Q: The target is a four helix bundle protein from a Marinimicrobia bacterium: MASFKELEVFKLSVQYVKSIYQITKSYPKEEKYGLISQLRDAAIGIPPCIAESTGRRTANDRKHFIDIALASLYETHSQLIVSEALEYIAKERLNNAEPFIEKLKAKLIAYQNSIKDRPSST

The starting binder is a nanobody, numbered sequentially along its chain: QVQLQESGGGLVQAGGSLRLSCAASGRTSRIRIMGWFRQAPGKEREFVAAIFLRSGYTYDADSVKGRFAISRDNAKNTVYLQMNSLKPEDTAVYYCAASRFNFLSSLVSPYAYWGQGTQVTVSS

Backbone model:
């Protein structure tokens, strides 16, 4: 199997982590252990779930890690909506982020639908 | 900032059962995964089972699959390891571990928080 580093969905997930870190730089200091940490922790878990999926043997295990990646993506999206409601980001910033979130969601679903058992080395 | 306390270890005969508990306290809102590792004398710490606290998904090591079951009670910030059909090779110190990250690893490094361990001894 090709390296997970070459997967488009993996590359997009890393770009998403970068975006979350950039967005949360402007949040108030009091959110350092609150909303900033919650967003960053959830986002940073997405790329390794994709990588873990490529290393699992059974299709069920592999798909399960993509479910976890999708759940983490939804968690970050909901917290960005909360961030806009708290006025930590402008509505326009949230609107500009949402097409990328939908693209990553679609790529995760497409990747998950393509999953088969990892082939034997022999 | 997170403290983990294991309980429920002890001596049991082969074929018997034990239930381990791990209570989390402190800043637990950031914890996404809790799990169990074990270490027998002279061996490296090995992964046993983990649960994703938000989704409830579980993973078991092959060596315990079908015999051990991890579960959670999020209201109590507690996870449990039900150990059935115990064998002498299950003898080890069992450690509770917790991670802020939403991915599984059989390696210890993603788990930032650890309990002190509870001894499980399975006699023949």
């Amino acid at each position: 199997m090709a390296s997970f580093k070459e997967l488009e969905v993996f590359k997009l997930s890393v770009q998403y982590v970068k975006s979350i870190y950039q967005i949360t730089k402007s949040y108030p200091k009091e959110e350092k252990y609150g909303l900033i940490s919650q967003l960053r922790d959830a986002a940073i878990g997405i790329p390794p779930c994709i990588a873990e999926s490529t290393g699992r043997r059974t299709a069920n295990d592999r798909k399960h890690f993509i479910d976890i990646a999708l759940a983490s993506l939804y968690e970050t999206h909901s917290q960005l909506i909360v961030s806009e409601a708290l006025e930590y980001i402008a509505k326009e910033r949230l609107n500009n982020a949402e097409p990328f979130i939908e693209k990553l969601k679609a790529k995760l679903i497409a990747y998950q639908n393509s999953i088969k058992d990892r082939p034997s080395s022999t | 900032q997170v403290q983990l306390q294991e309980s429920g270890g002890g001596l049991v005969q082969a074929g018997g059962s034990l239930r381990l508990s791990c209570a989390a306290s402190g800043r637990t809102s950031r914890i996404r995964i809790m799990g169990w590792f074990r270490q027998a004398p002279g061996k490296e710490r090995e992964f046993v089972a983990a649960i994703f606290l938000r989704s409830g998904y579980t993973y078991d090591a092959d060596s315990v699959k079908g015999r051990f079951a991890i579960s959670r009670d999020n209201a109590k910030n507690t996870v449990y390891l039900q150990m059935n059909s115990l064998k002498p090779e299950d003898t080890a110190v069992y450690y509770c571990a917790a991670s802020r990250f939403n991915f599984l690893s059989s390696l210890v490094s993603p788990y930032a928080y650890w309990g002190q361990g509870t001894q499980v001894t399975v006699s023949s």

A: All structures and changes in binding discussed here are computed predictions, not laboratory measurements.

Q: What does F103Y do, in the binder's CDR3?

A: The starting design has no reliable pose, so Phe103 has no known partners. The mutant ranks lower. It has no reliable pose either, leaving the effect of the added hydroxyl unexplained.

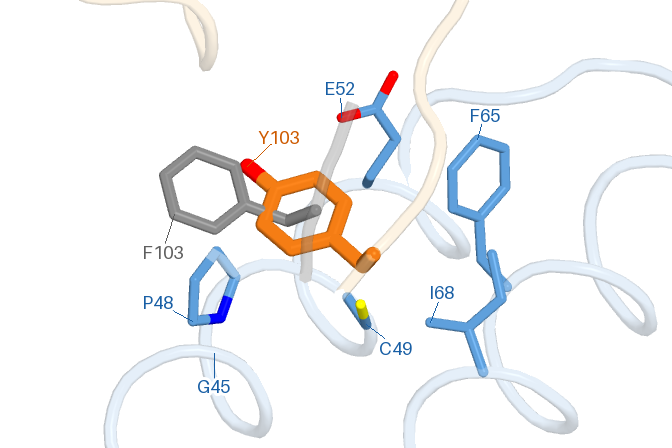
F103Y near target Pro48, Cys49 and Glu52, with the old side chain gray, the new one orange and the target's residues blue. Only one of the repeated predictions is pictured each time, with dashes for its possible hydrogen bonds; the text counts only contacts that most of the models share.

Q: What about R32I/F52Y/Y57N, which changes CDR1 and CDR2 at positions with no assigned contacts?

A: It also ranks below the starting design, which remains the baseline. A charge and an aromatic ring are removed and another ring gains a hydroxyl, but the pose stays uncertain and no substitution can be singled out.

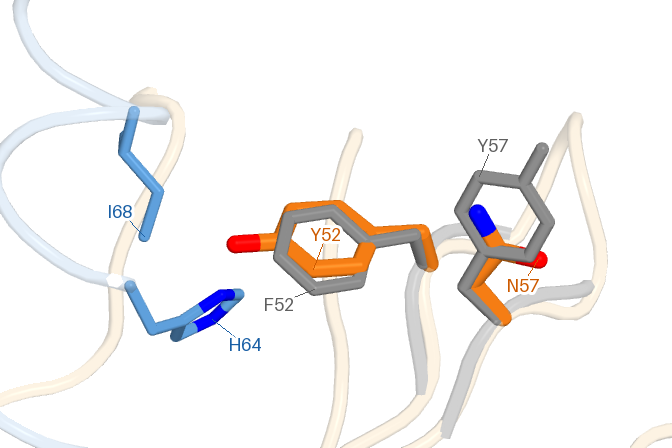
Y57N and F52Y near target His64 and Ile68, with the old binder overlaid on the new pose.

Q: F52L/Y59W/F101L trades rings for leucine in CDR2 and CDR3 and enlarges a CDR2 ring. How does it fare?

A: The old residues have no dependable contacts, and the mutant ranks lower. Reshaping these side chains together still gives no settled placement on the target.

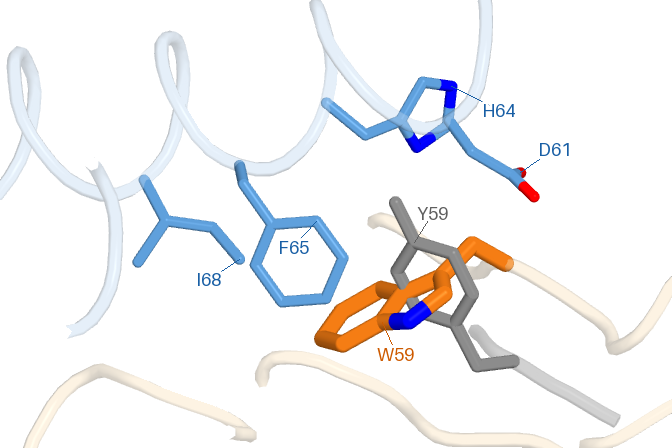
Y59W with target Asp61, His64, Phe65 and Ile68.

Q: And R32L alone, while the partners of this CDR1 arginine are unknown?

A: Leucine ranks lower than arginine. The positive charge may be useful, though no trustworthy pose shows how.

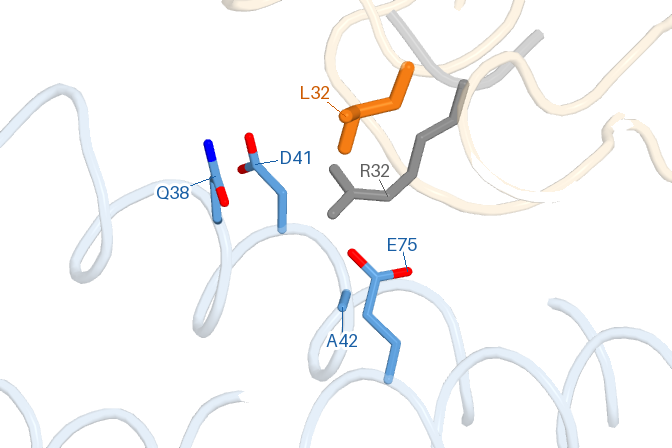
R32L with target Gln38, Asp41, Ala42 and Glu75.

Q: F101R puts a charge in CDR3, replacing a ring with no established contacts. What happens?

A: The result is a lower rank. The nanobody's position remains unresolved, so contacts offer no explanation.

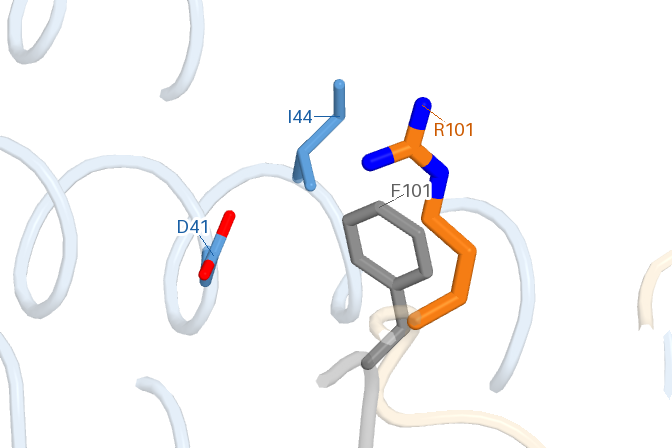
F101R beside target Asp41 and Ile44.

Q: How about Y59F/N102Y/L104A, again at CDR2 and CDR3 positions without known partners?

A: The baseline ranks higher than this mutant. Dropping a hydroxyl, adding a ring and trimming a leucine yields no credible pose, and their effects cannot be separated.

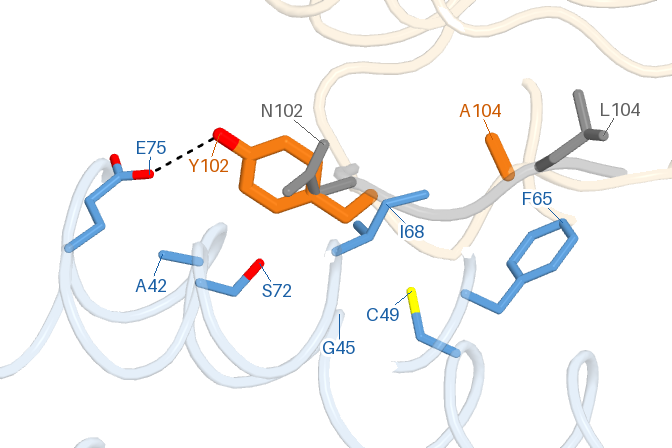
N102Y and L104A among target residues including Cys49, Phe65, Ile68 and Ser72.

Q: What does Y59V do in CDR2, where the tyrosine has no assigned contacts?

A: It ranks higher and becomes the baseline. A credible pose now appears, with Val59 just grazing the target's Arg56 and Phe65. So little contact suggests that the benefit comes from removing bulk, perhaps letting CDR2 settle against the helix. That fits the earlier mutants with tryptophan or phenylalanine here, although both carry other substitutions.

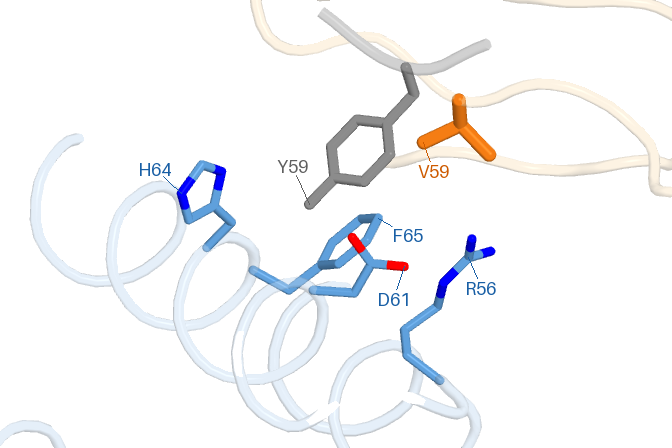
Y59V with target Arg56, Asp61, His64 and Phe65.

Q: In this baseline, the binder's Phe101 rests against the target's Asp41 and Ile44. What comes of F101I?

A: The mutant ranks higher, so Ile101 is carried forward alongside Val59. Isoleucine keeps the contact with Ile44 but not Asp41, and the binder's Leu104 now meets the target's Glu52. A compact, branched hydrocarbon probably suits Ile44 while letting the rest of CDR3 seat better. The earlier leucine here comes with other substitutions, so it is no fair comparison.

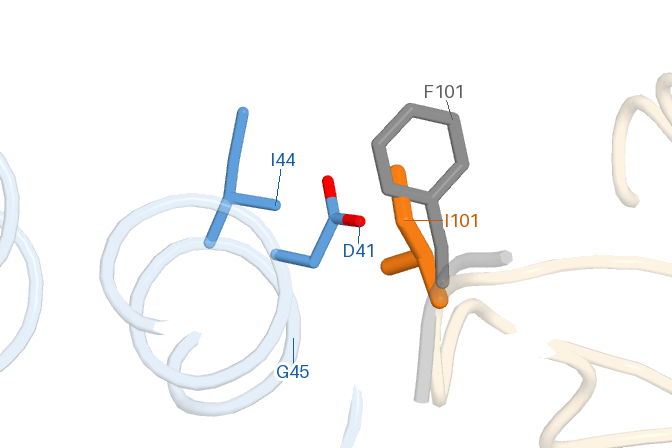
F101I beside target Asp41, Ile44 and Gly45.

Q: The binder's Tyr57 hydrogen-bonds to target Asp61 and lies against Asp61, His64 and Phe65. In CDR3, Arg100 forms a salt bridge with target Asp41, and Phe103 touches Pro48. What about Y57I/R100S/F103S?

A: It ranks far lower, and the pose is no longer reliable. Serine can supply neither arginine's charge nor phenylalanine's broad surface, and isoleucine has no hydroxyl. Any of these losses could be responsible.

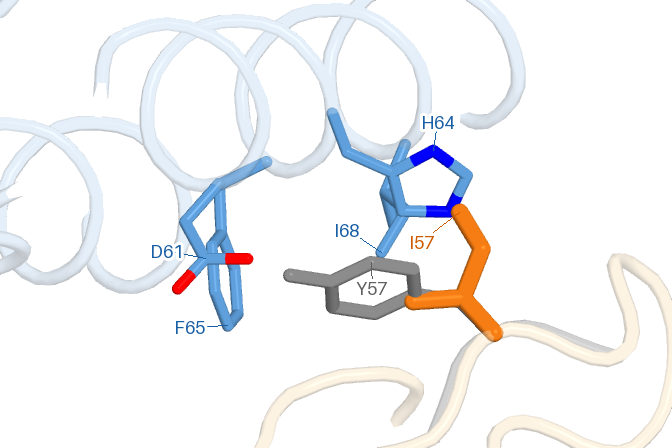
Y57I near target Asp61, His64, Phe65 and Ile68, with the mutant overlaid on the baseline pose.

Q: Y57T keeps a hydroxyl at the CDR2 position that meets target Asp61, His64 and Phe65. How does it compare?

A: Threonine ranks much lower and leaves the nanobody without a dependable placement. Its hydroxyl sits close to the backbone, probably too far from Asp61, and it has no ring to lay against His64 and Phe65.

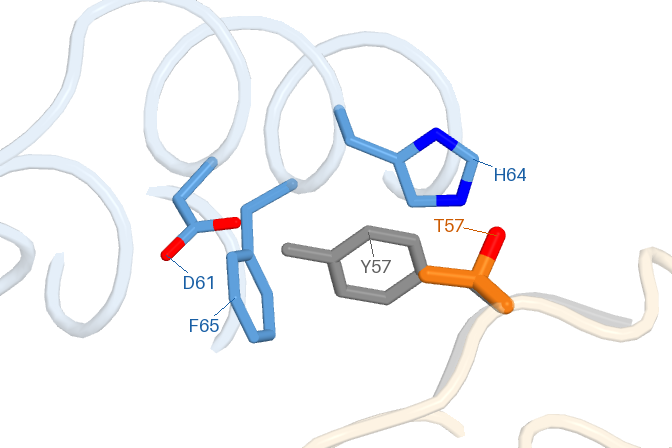
Y57T near target Asp61, His64 and Phe65, with the mutant overlaid on the baseline pose.

Q: Y57K/N102L/L104Q replaces that same tyrosine. It also changes the binder's Asn102, which touches target Ile68 and hydrogen-bonds to Ser72, and Leu104, which touches Glu52. What is the result?

A: This mutant ranks far below the baseline, with no credible pose. Lysine could in principle pair with Asp61, but it lacks tyrosine's flat face. Leucine's side chain also cannot hydrogen-bond to Ser72, so the drop cannot be assigned to one position.

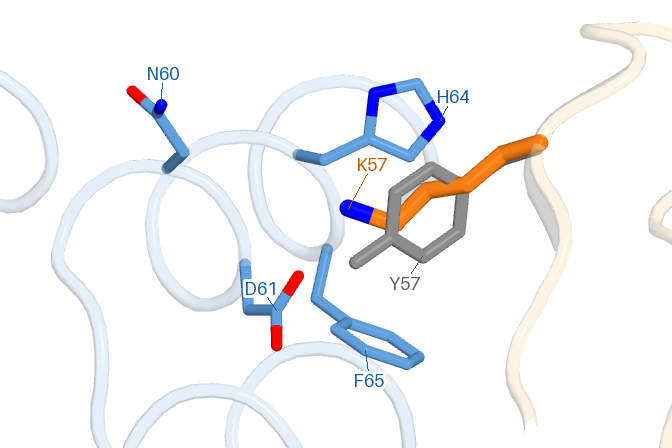
Y57K near target Asn60, Asp61, His64 and Phe65, with the mutant overlaid on the baseline pose.

Q: And Y57A, which leaves only a methyl group in place of the ring contacting target Asp61, His64 and Phe65?

A: The rank is again much lower, and the pose becomes uncertain. Together with threonine, this isolates Tyr57 as important. Its value probably lies in combining aromatic packing with a hydrogen bond at long reach.

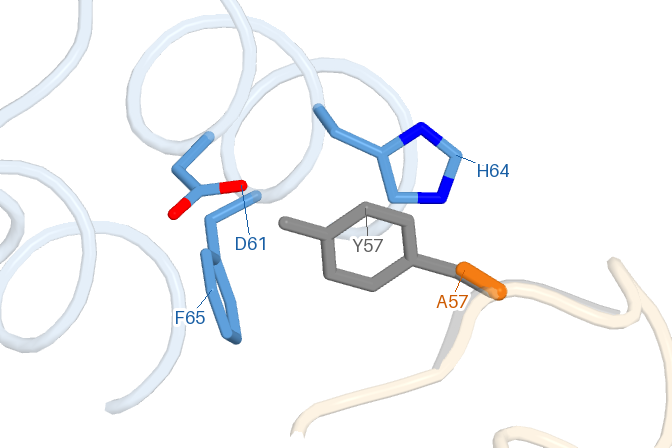
Y57A near target Asp61, His64 and Phe65, with the mutant overlaid on the baseline pose.

Q: The binder's Ile101 sits against target Ile44. What does I101Y do?

A: Tyrosine ranks lower. It touches both Asp41 and Ile44, while the binder's Leu104 loses its contact with Glu52. This mirrors the phenylalanine pattern and suggests that a ring here keeps the rest of CDR3 from its preferred position.

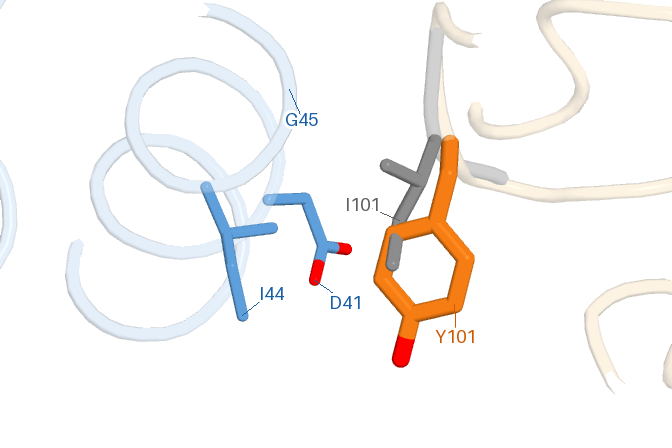
I101Y beside target Asp41, Ile44 and Gly45.

Q: In CDR2, Phe52 nestles against the target's Phe65 and Ile68. How does F52H fare?

A: It ranks far lower, and no reliable pose survives. Histidine is still a ring, but a smaller and more polar one, which is likely a poor match for these two hydrophobic side chains.

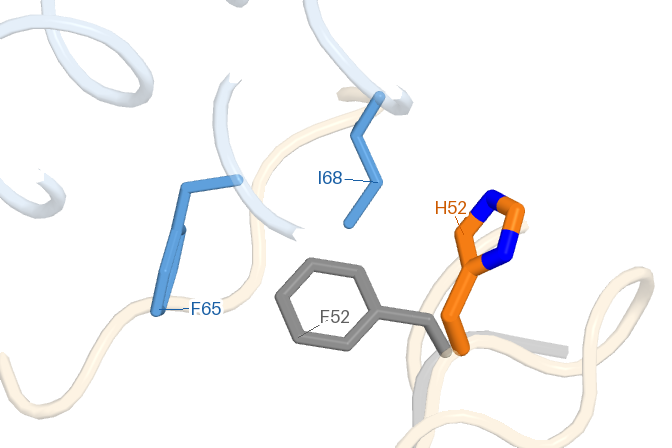
F52H beside target Phe65 and Ile68.

Q: The binder's Arg32 now lies against target Asp41 and forms a salt bridge with Glu75. What does R32L do on this baseline?

A: It ranks much lower, with the nanobody's placement in doubt. Leucine can mimic part of arginine's hydrocarbon stem but not its charged tip. Placing it between acidic residues probably forfeits the salt bridge for little in return.

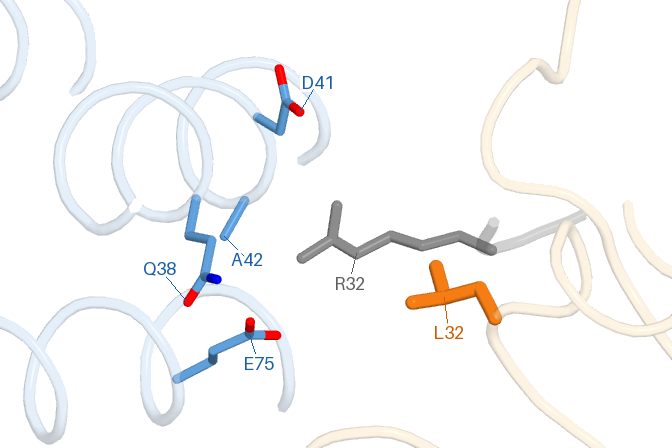
R32L with target Gln38, Asp41, Ala42 and Glu75.

Q: What about L104H, where the CDR3 leucine leans on target Glu52?

A: The mutant ranks lower. His104 makes no consistent contact and the pose shifts: the binder's Arg30 leaves target Gln38, and Asn102 loses both Ile68 and its hydrogen bond to Ser72. Leucine may help hold the loop in a way that a rigid, polar ring does not.

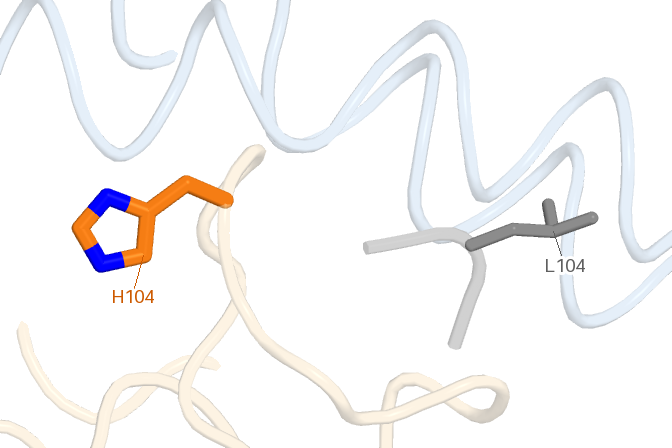
L104H with the old binder overlaid on the new pose, and no target residue near enough to draw.

Q: R32Y offers a ring and a hydroxyl in place of the arginine that meets target Asp41 and Glu75. How does that compare?

A: Tyrosine ranks far lower and gives no trustworthy pose. Since neither a hydrocarbon nor a hydrogen-bonding ring stands in for arginine, its positive charge and reach are probably what this acidic patch favors.

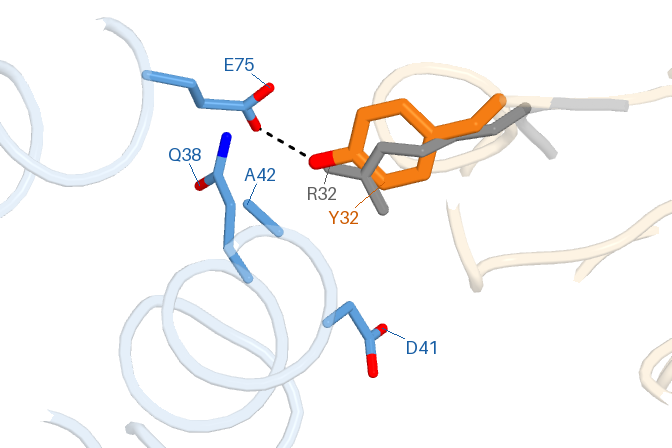
R32Y with target Gln38, Asp41, Ala42 and Glu75.

Q: In CDR3, Phe103 touches target Pro48, while Ser109 and Tyr111 make no consistent contact. What happens with F103Y/S109G/Y111N?

A: This mutant ranks far higher and becomes the baseline. Tyr103 spreads across Pro48, Cys49 and Glu52. The backbones of the binder's Leu104 and Ser105 now hydrogen-bond to Glu52, and Leu104 moves its packing from Glu52 to Phe65. Asn102 gives up Ile68 and Ser72.

Gly109 and Asn111 still have no consistent contact, but they may change how the loop folds. The gain plausibly comes from CDR3 reseating around Glu52. Tyr103 cannot take sole credit, especially as F103Y alone ranks lower in the starting design.

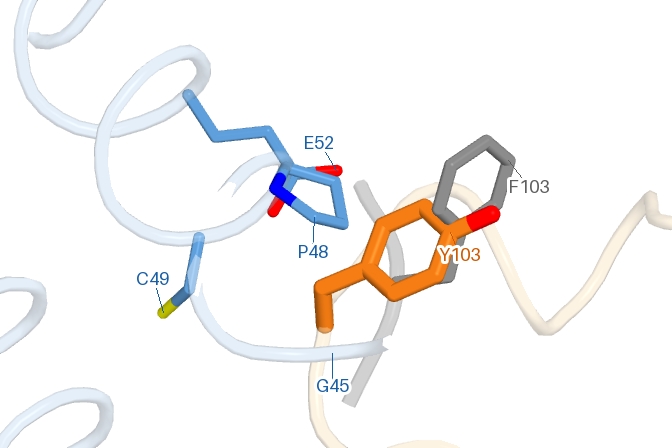
F103Y with target Gly45, Pro48, Cys49 and Glu52.

Q: Which design is best overall?

A: That last mutant, which carries Y59V/F101I/F103Y/S109G/Y111N. It ranks far higher than the start and has a confidently predicted interface.

Its sequence is: QVQLQESGGGLVQAGGSLRLSCAASGRTSRIRIMGWFRQAPGKEREFVAAIFLRSGYTVDADSVKGRFAISRDNAKNTVYLQMNSLKPEDTAVYYCAASRINYLSSLVGPNAYWGQGTQVTVSS

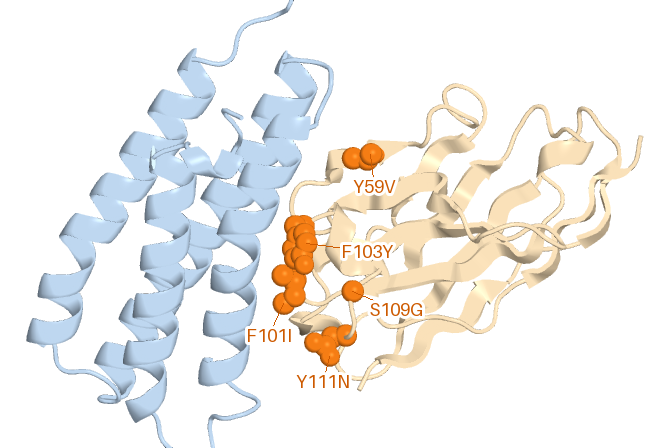
The whole final complex, with the target pale blue, the binder pale orange and the side chains that differ from the start as orange spheres.

Q: What does this target want from a binder?

A: The predictions favor aromatic residues from CDR2 on the helical patch formed by the target's Asp61, His64, Phe65 and Ile68. The binder's Tyr57 supplies both a ring and a hydrogen bond to Asp61, Phe52 covers Phe65 and Ile68, and a small Val59 fits alongside.

They also favor positive charges facing the target's acids. The binder's Arg32 and Arg54 pair with Glu75, and Arg100 pairs with Asp41, while Arg30 hydrogen-bonds to Ser37 and the backbone of Tyr33. Of these arginines, only Arg32 is tested alone.

In CDR3, the favored arrangement has compact Ile101 against target Asp41 and Ile44, Tyr103 over Pro48 and Cys49, and Leu104 on Phe65. Target Glu52 is met by the backbone of Leu104 and Ser105 and by the Ser105 side chain. Gly109 and Asn111 accompany this arrangement, though their separate contributions are unknown.

On the binder, the predictions argue against short side chains at 57, a neutral residue at 32, histidine at 52 or 104, a ring or arginine at 101, and probably a bulky ring at 59.